Side-chain edits in a nanobody against a phage coil-containing protein

The target is a coil-containing protein, or possibly one domain of it, from an unclassified tailed phage of the class Caudoviricetes. Its site is helical, formed by K55, Y58, S59, S62, R63, E65, V66 and K69 together with R97, V100, N101 and N104. All structures and outcomes here come from computational prediction rather than measurement, and real binding may differ.

Target sequence: MAETYKPTSAMASAARRAKKMRDSQPPSNQGMTATGLARMNQLINREPLSLSVVKRMYSFFSRHEVDKKSSSWKKGNSKGEQGWLGWGGDAGYSWSRAIVNRENRAKN

Starting nanobody: QVQLVESGGGLVQPRGSLRLSCAASGFTVSQALMSWYRQAPGKEREMVSTIIILIDEINYSDSVKGRFTISRDNAKNTVYLHMNSLKPEDTAVYYCNAKVGGRNPWGQGTQVTVSS

This is the structural model for those sequences.
Amino acid sequence: MAETYKPTSAMASAARRAKKMRDSQPPSNQGMTATGLARMNQLINREPLSLSVVKRMYSFFSRHEVDKKSSSWKKGNSKGEQGWLGWGGDAGYSWSRAIVNRENRAKN
Amino acid sequence: QVQLVESGGGLVQPRGSLRLSCAASGFTVSQALMSWYRQAPGKEREMVSTIIILIDEINYSDSVKGRFTISRDNAKNTVYLHMNSLKPEDTAVYYCNAKVGGRNPWGQGTQVTVSS
């Protein structure tokens, strides 16, 4: 039976913040692709996730961490912040990294 | 203190090959998103290839797919760019970049010149 990983309550809280933030914005400033929105809903519901999904989360965070330094992110409500929080935020980043590191050690 | 040092650039004939190296210090490449970028004179810096070593995720720009290969040697803390079938339009300064722990260091660059 393939192992699954349940999101934390902190990740669900970040995803709820992303939804509220996104819903507060005009369409021209609403972030997240269809995939991002589906991920956000999974995290809100703390649905158990596969390792492949956890790896995709780690990839997202690794690529976008530097965007947190942009001026638009610092002003708030940016599409970047919506995406970051929608994928579970800083809690999701730490969680996905820990899982991937653990799985790599288990293979070795 | 994080640092990236590129090497392996040079002058090469069209259809030739080169291997670039990016040696990292101050962090472990297996915990980073490692990238190669290039910048030709008068042009903006553009992505060439990326690797997220922890999950073995590799990407290439369309202009280099099938000709360039990114790889790593975790023991040497080094990432490589294997360039084959080189064209004059590949002439540029090639830069190594890392995204690690909120930092985004760049190397000094290494010149690749493909003679026309």

Numbering runs sequentially along each chain, without an antibody scheme. Edits are always in the binder, and the starting design is the first lead.

It is through L54N and I55Q in CDR2 that the binder is first modified, and its predicted affinity falls sharply. L54 rests on target Y58, V100 and N101, with a backbone hydrogen bond to target N104, while I55 covers K55, Y58, S59 and V100. The variant has no reliable pose, plausibly because two polar amides make poor cover for a tyrosine ring and a valine.

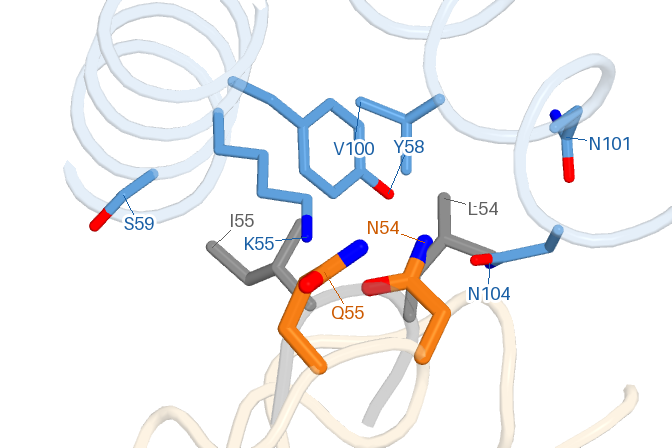
L54N and I55Q overlaid on the lead's pose near target K55, Y58, S59, V100, N101 and N104, with old side chains gray, new ones orange and target residues blue. In every panel, a dashed line is a polar contact in that particular model; the discussion ignores those that don't recur across predictions.

One would expect the variant with I52V in CDR2 and G101D in CDR3 to bind far more weakly than the current lead. I52 lies against target Y58, S59 and R63, and G101 only grazes E65. Valine may leave a gap, and aspartate may repel the glutamate, but with no dependable pose neither idea can be checked.

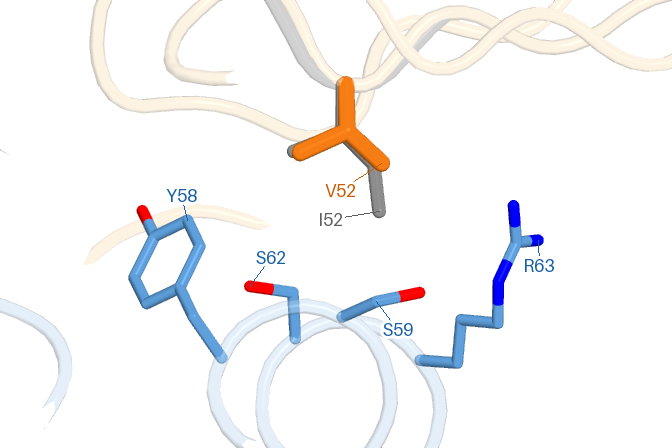
I52V overlaid on the lead's pose near target Y58, S59, S62 and R63.

Given L54H and the CDR3 edit G102Y, the model would expect greatly diminished binding. G102 makes backbone hydrogen bonds to target E65 and K69, perhaps using a conformation that is easiest for glycine. Histidine also brings polarity to the leucine's largely nonpolar contact. The complex is too uncertain to show new contacts.

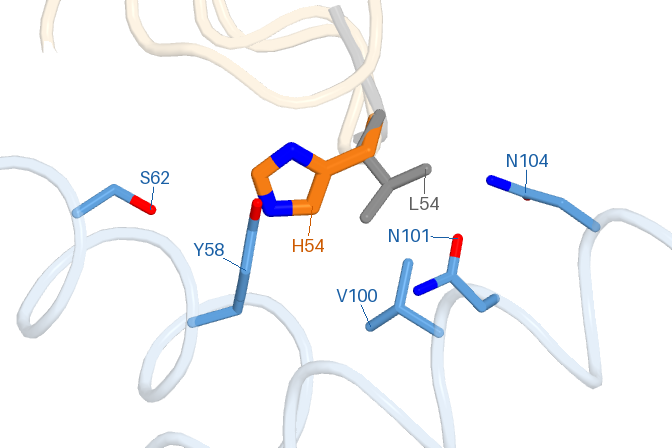
L54H overlaid on the lead's pose near target Y58, S62, V100, N101 and N104.

With I53V in CDR2 and K99Q in CDR3, the variant is a stronger predicted binder. Position 53 has no consistent target contact before or after. K99 hydrogen-bonds to the backbone of target R63 and touches V66, whereas Q99 lies against E65 and V66, and binder I52 now reaches S62 as well. Removing a positive charge near R63 may help, though an indirect effect of V53 is possible. Both edits enter the current lead.

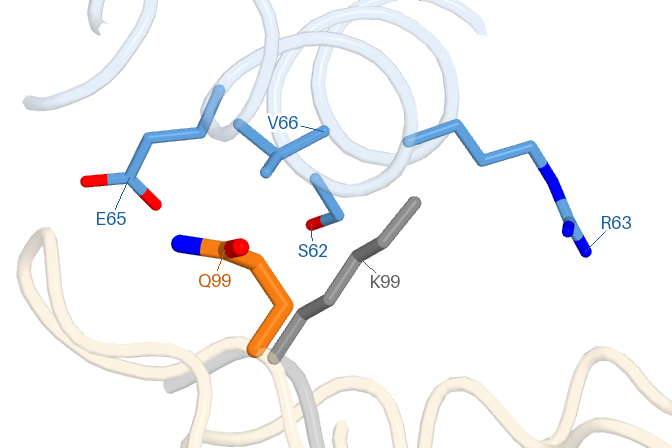
K99Q with target S62, R63, E65 and V66.

Upon L33E in CDR1 together with G102P, the complex is predicted to form much less readily, and no pose is trustworthy. L33 sits against target S62 and R63. Glutamate might seem a natural partner for arginine, but it gives up the leucine's nonpolar surface. Proline stiffens the loop and has no backbone NH, which could disrupt the bonds from position 102 to E65 and K69.

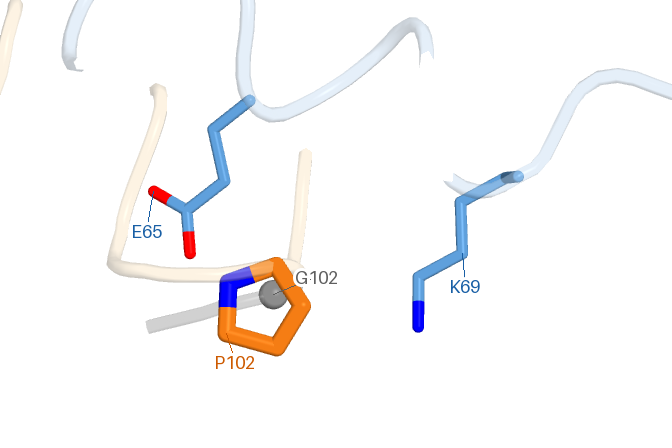
G102P overlaid on the lead's pose near target E65 and K69.

Once L33M and G102T are introduced, the nanobody becomes a much weaker binder in the model, which cannot place it reliably. Methionine keeps a hydrophobic side chain for target S62 and R63, though a more flexible one. Threonine adds a branch beside the backbone that bonds to E65 and K69. Its effect cannot be separated from that of methionine.

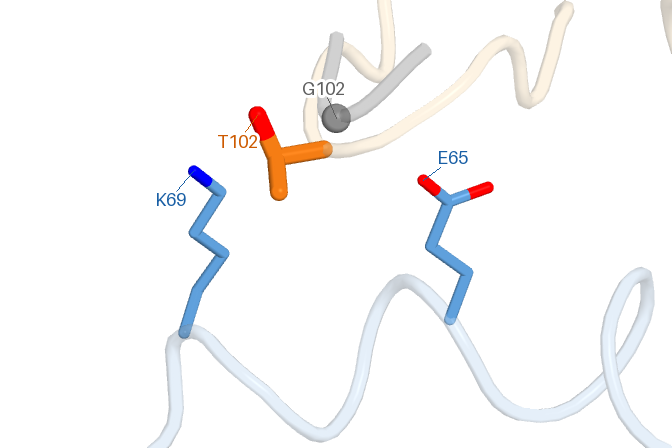
G102T overlaid on the lead's pose near target E65 and K69.

The binder is next modified through L33S and L54Y, and its computed affinity drops steeply. Serine offers less surface to target S62 and R63. In this lead L54 fits against Y58, R97 and V100, where a tyrosine may be too bulky. The pose is unresolved, so these remain inferences.

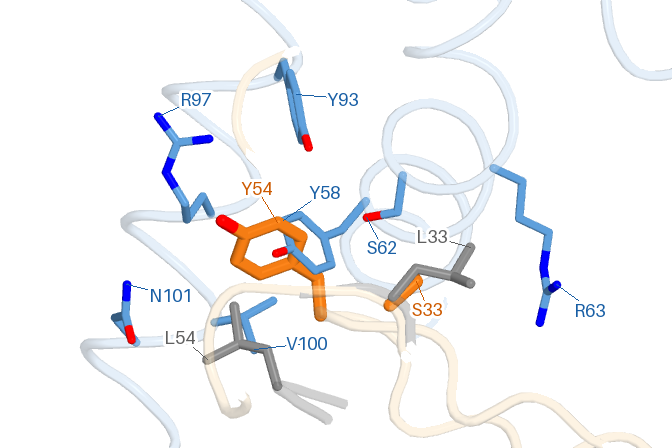
L54Y and L33S overlaid on the lead's pose near target Y58, S62, R63, R97 and V100.

One would expect the L54H and Q99V variant to hold the target far less tightly than the current lead. Histidine again replaces the leucine beside target Y58 and V100, and valine shortens the side chain that reaches E65 and V66. No credible pose emerges. Both histidine variants fare badly, which casts suspicion on that edit without isolating it.

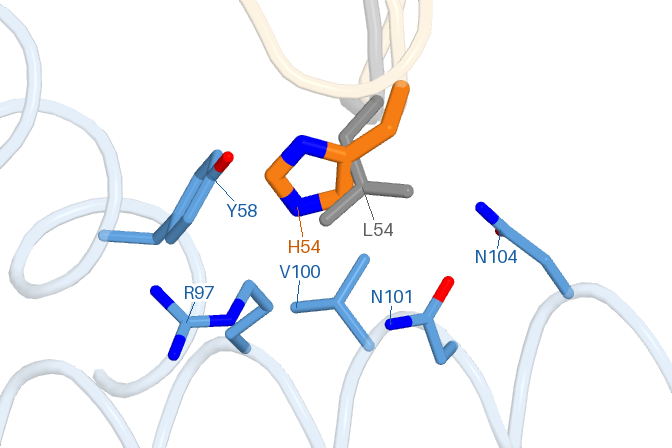
L54H overlaid on the lead's pose near target Y58, R97, V100, N101 and N104.

Given E57R in CDR2 and N104Y in CDR3, predicted binding is severely diminished and the pose is uncertain. E57 hydrogen-bonds to target S59 and forms a salt bridge with R63, so arginine here would replace attraction with repulsion. Binder N104 only brushes V66. The charge reversal is the likelier cause, although the tyrosine may contribute.

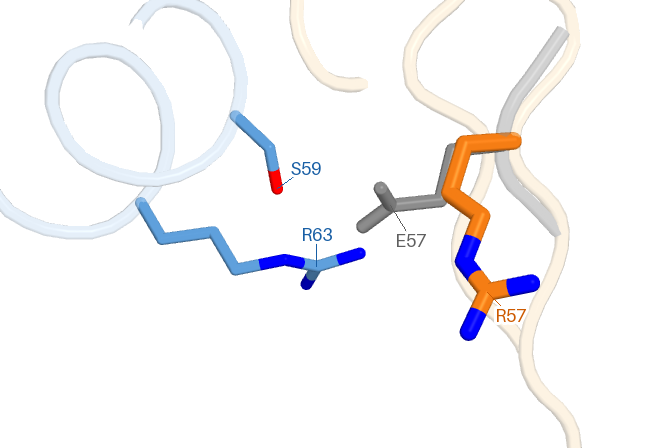
E57R overlaid on the lead's pose near target S59 and R63.

The variant with L33D and I52L is a far weaker predicted binder, with no settled placement on the target. Both original residues touch target S62 and R63, and I52 also meets Y58 and S59. Aspartate puts a charge into this shared patch, while leucine keeps isoleucine's volume but moves its branch. Either could spoil a close fit.

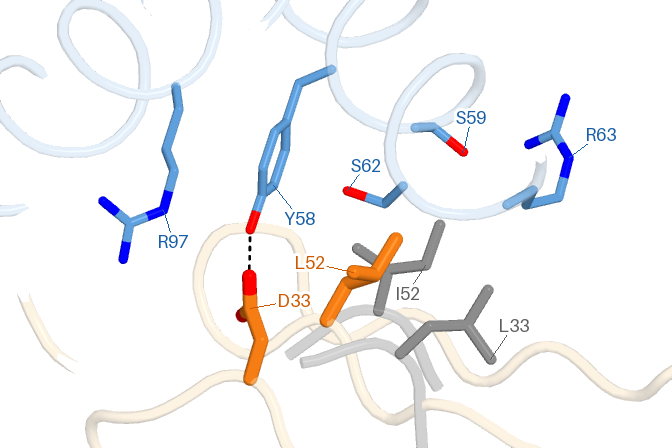
I52L and L33D with target Y58, S59, S62, R63 and R97.

Upon T28S in CDR1 and Q99R, the modelled complex forms about as readily as before. Position 28 makes no steady contact in either form. R99 gives up the glutamine's contact with target E65, keeps V66 and hydrogen-bonds to the R63 backbone, as lysine did. Binder Q31 gains a hydrogen bond to target N101. A positive charge at 99 thus appears tolerable, but the current lead stays unchanged.

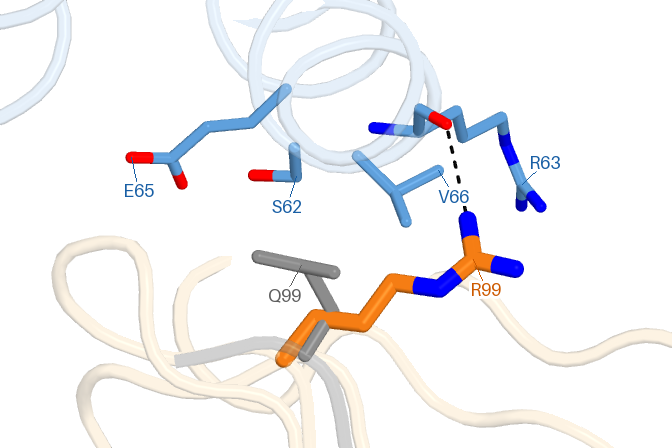
Q99R with target S62, R63, E65 and V66.

Once T28A and G101F are introduced, the nanobody is expected to bind more tightly. Position 28 still has no lasting contact. Where glycine grazed target E65, F101 rests against R97, and an aromatic ring suits arginine's long chain and flat, charged tip. Hydrogen bonds also appear from binder Q31 to target N101 and from Q99 to E65. The ring is a plausible source of the gain, though it is not tested alone. Both edits join the current lead.

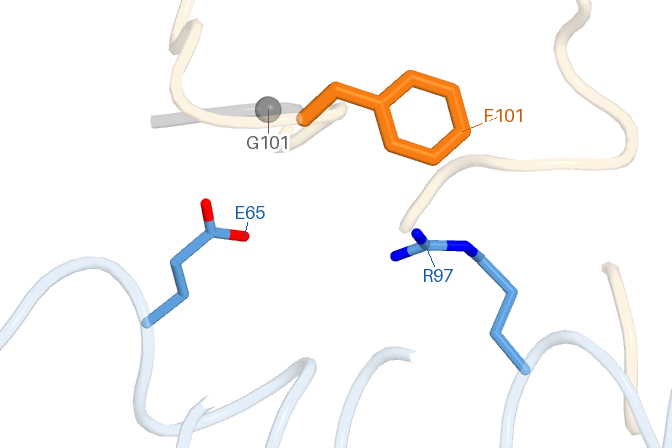
G101F with target E65 and R97.

With the binder modified through I52F and G102L, predicted affinity falls a long way. F52 still meets target Y58, S59 and S62, and L102 keeps the backbone bond to E65. The losses lie elsewhere: binder Q31 no longer bonds to target N101, and L54 leaves Y58 and N101 while settling against target N104. The larger ring may be displacing its neighbors.

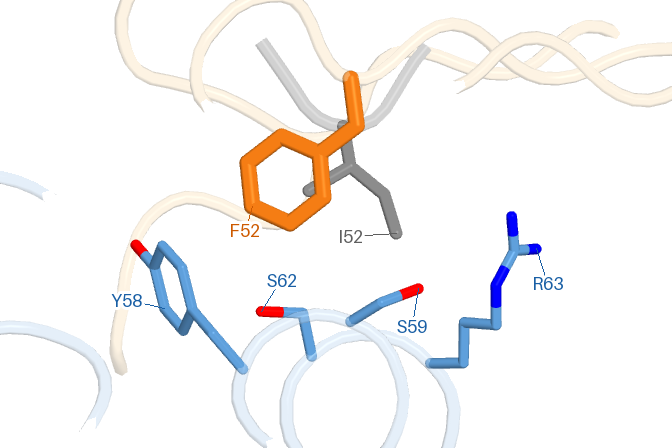
I52F with target Y58, S59, S62 and R63.

One would expect the variant with Q31S in CDR1 and Q99W to bind much more weakly. Serine loses the hydrogen bond to target N101 and only skims Y58, and binder L54 also loses touch with N101. W99 keeps a hydrogen bond to E65 and spreads onto V66 and K69. Broader contact on one side evidently does not guarantee a better prediction.

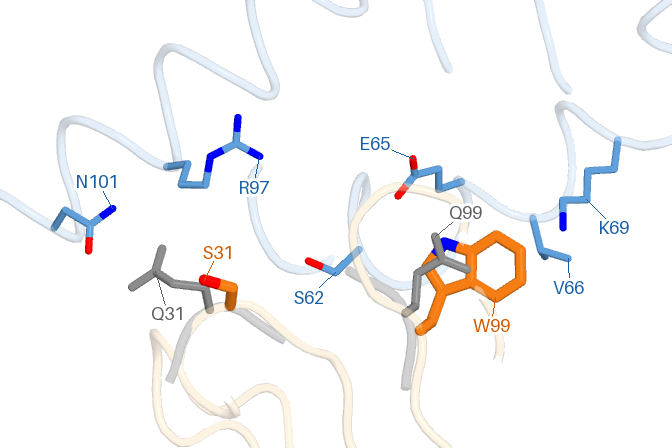
Q99W and Q31S with target S62, E65, V66, K69, R97 and N101.

Given Q31E and I52F, the model would expect heavily diminished binding. Glutamate lacks glutamine's side-chain hydrogen donor, and the bond to target N101 disappears. F52 keeps the isoleucine's partners, but L54 again leaves Y58 and N101, this time also losing its backbone bond to target N104. A similar shift in both F52 variants suggests that the ring is responsible for it.

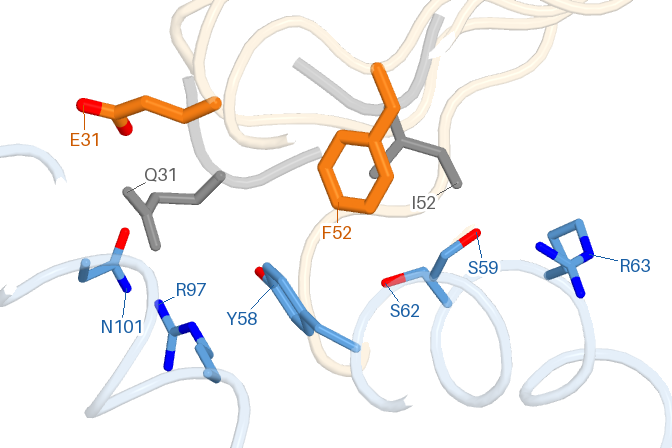
I52F and Q31E with target Y58, S59, S62, R63, R97 and N101.

Carrying L54I and F101Y, the variant is a weaker predicted binder than the current lead. Y101 keeps target R97, adds Y93 and hydrogen-bonds to S94. I54 keeps Y58 and V100 and touches target N104, but loses the backbone bond to it and the contact with N101. Binder I52 also loses S62. The altered fit of CDR2 may outweigh what the tyrosine adds.

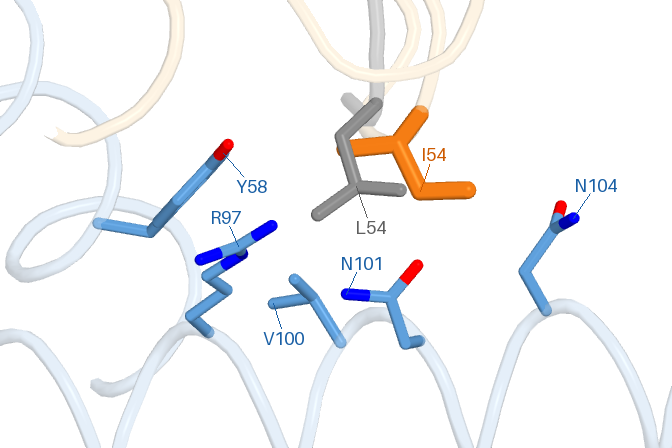
L54I with target Y58, R97, V100, N101 and N104.

The best design overall carries T28A, I53V, K99Q and G101F. It has a confidently modelled interface and is predicted to bind far better than the start.

Final nanobody: QVQLVESGGGLVQPRGSLRLSCAASGFAVSQALMSWYRQAPGKEREMVSTIIVLIDEINYSDSVKGRFTISRDNAKNTVYLHMNSLKPEDTAVYYCNAQVFGRNPWGQGTQVTVSS

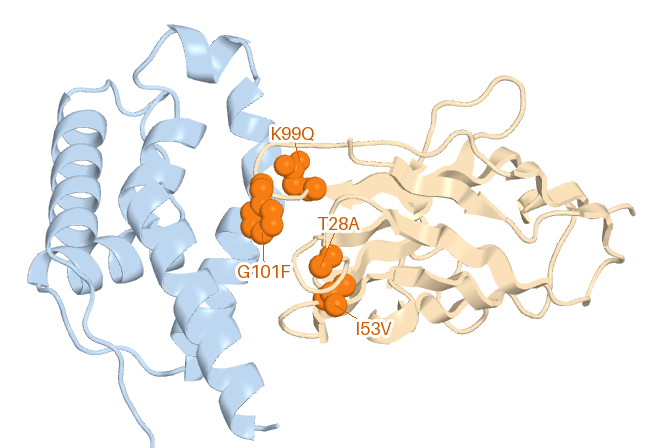
The final complex, with the target pale blue, the binder pale orange and side chains that differ from the start as orange spheres.

The predictions favor a core of aliphatic binder residues: L33 against target S62 and R63, I52 against Y58, S59 and S62, and L54 and I55 over Y58 and V100. Around it they favor acidic E57 for target S59 and R63, Q31 for target N101, a long polar side chain at 99 near E65, and an aromatic ring at 101 against R97. Glycine remains the preferred residue at 102, where the backbone bonds to E65.

Since every variant pairs two edits, the cautions are provisional. The predictions argue against polar or aromatic replacements in the core, charge reversal at 57, added side chains at 102 and loss of the amide at 31. Even conservative swaps at 33, 52 and 54 appear only in poorer variants, suggesting that this target wants the right shape as well as the right chemistry.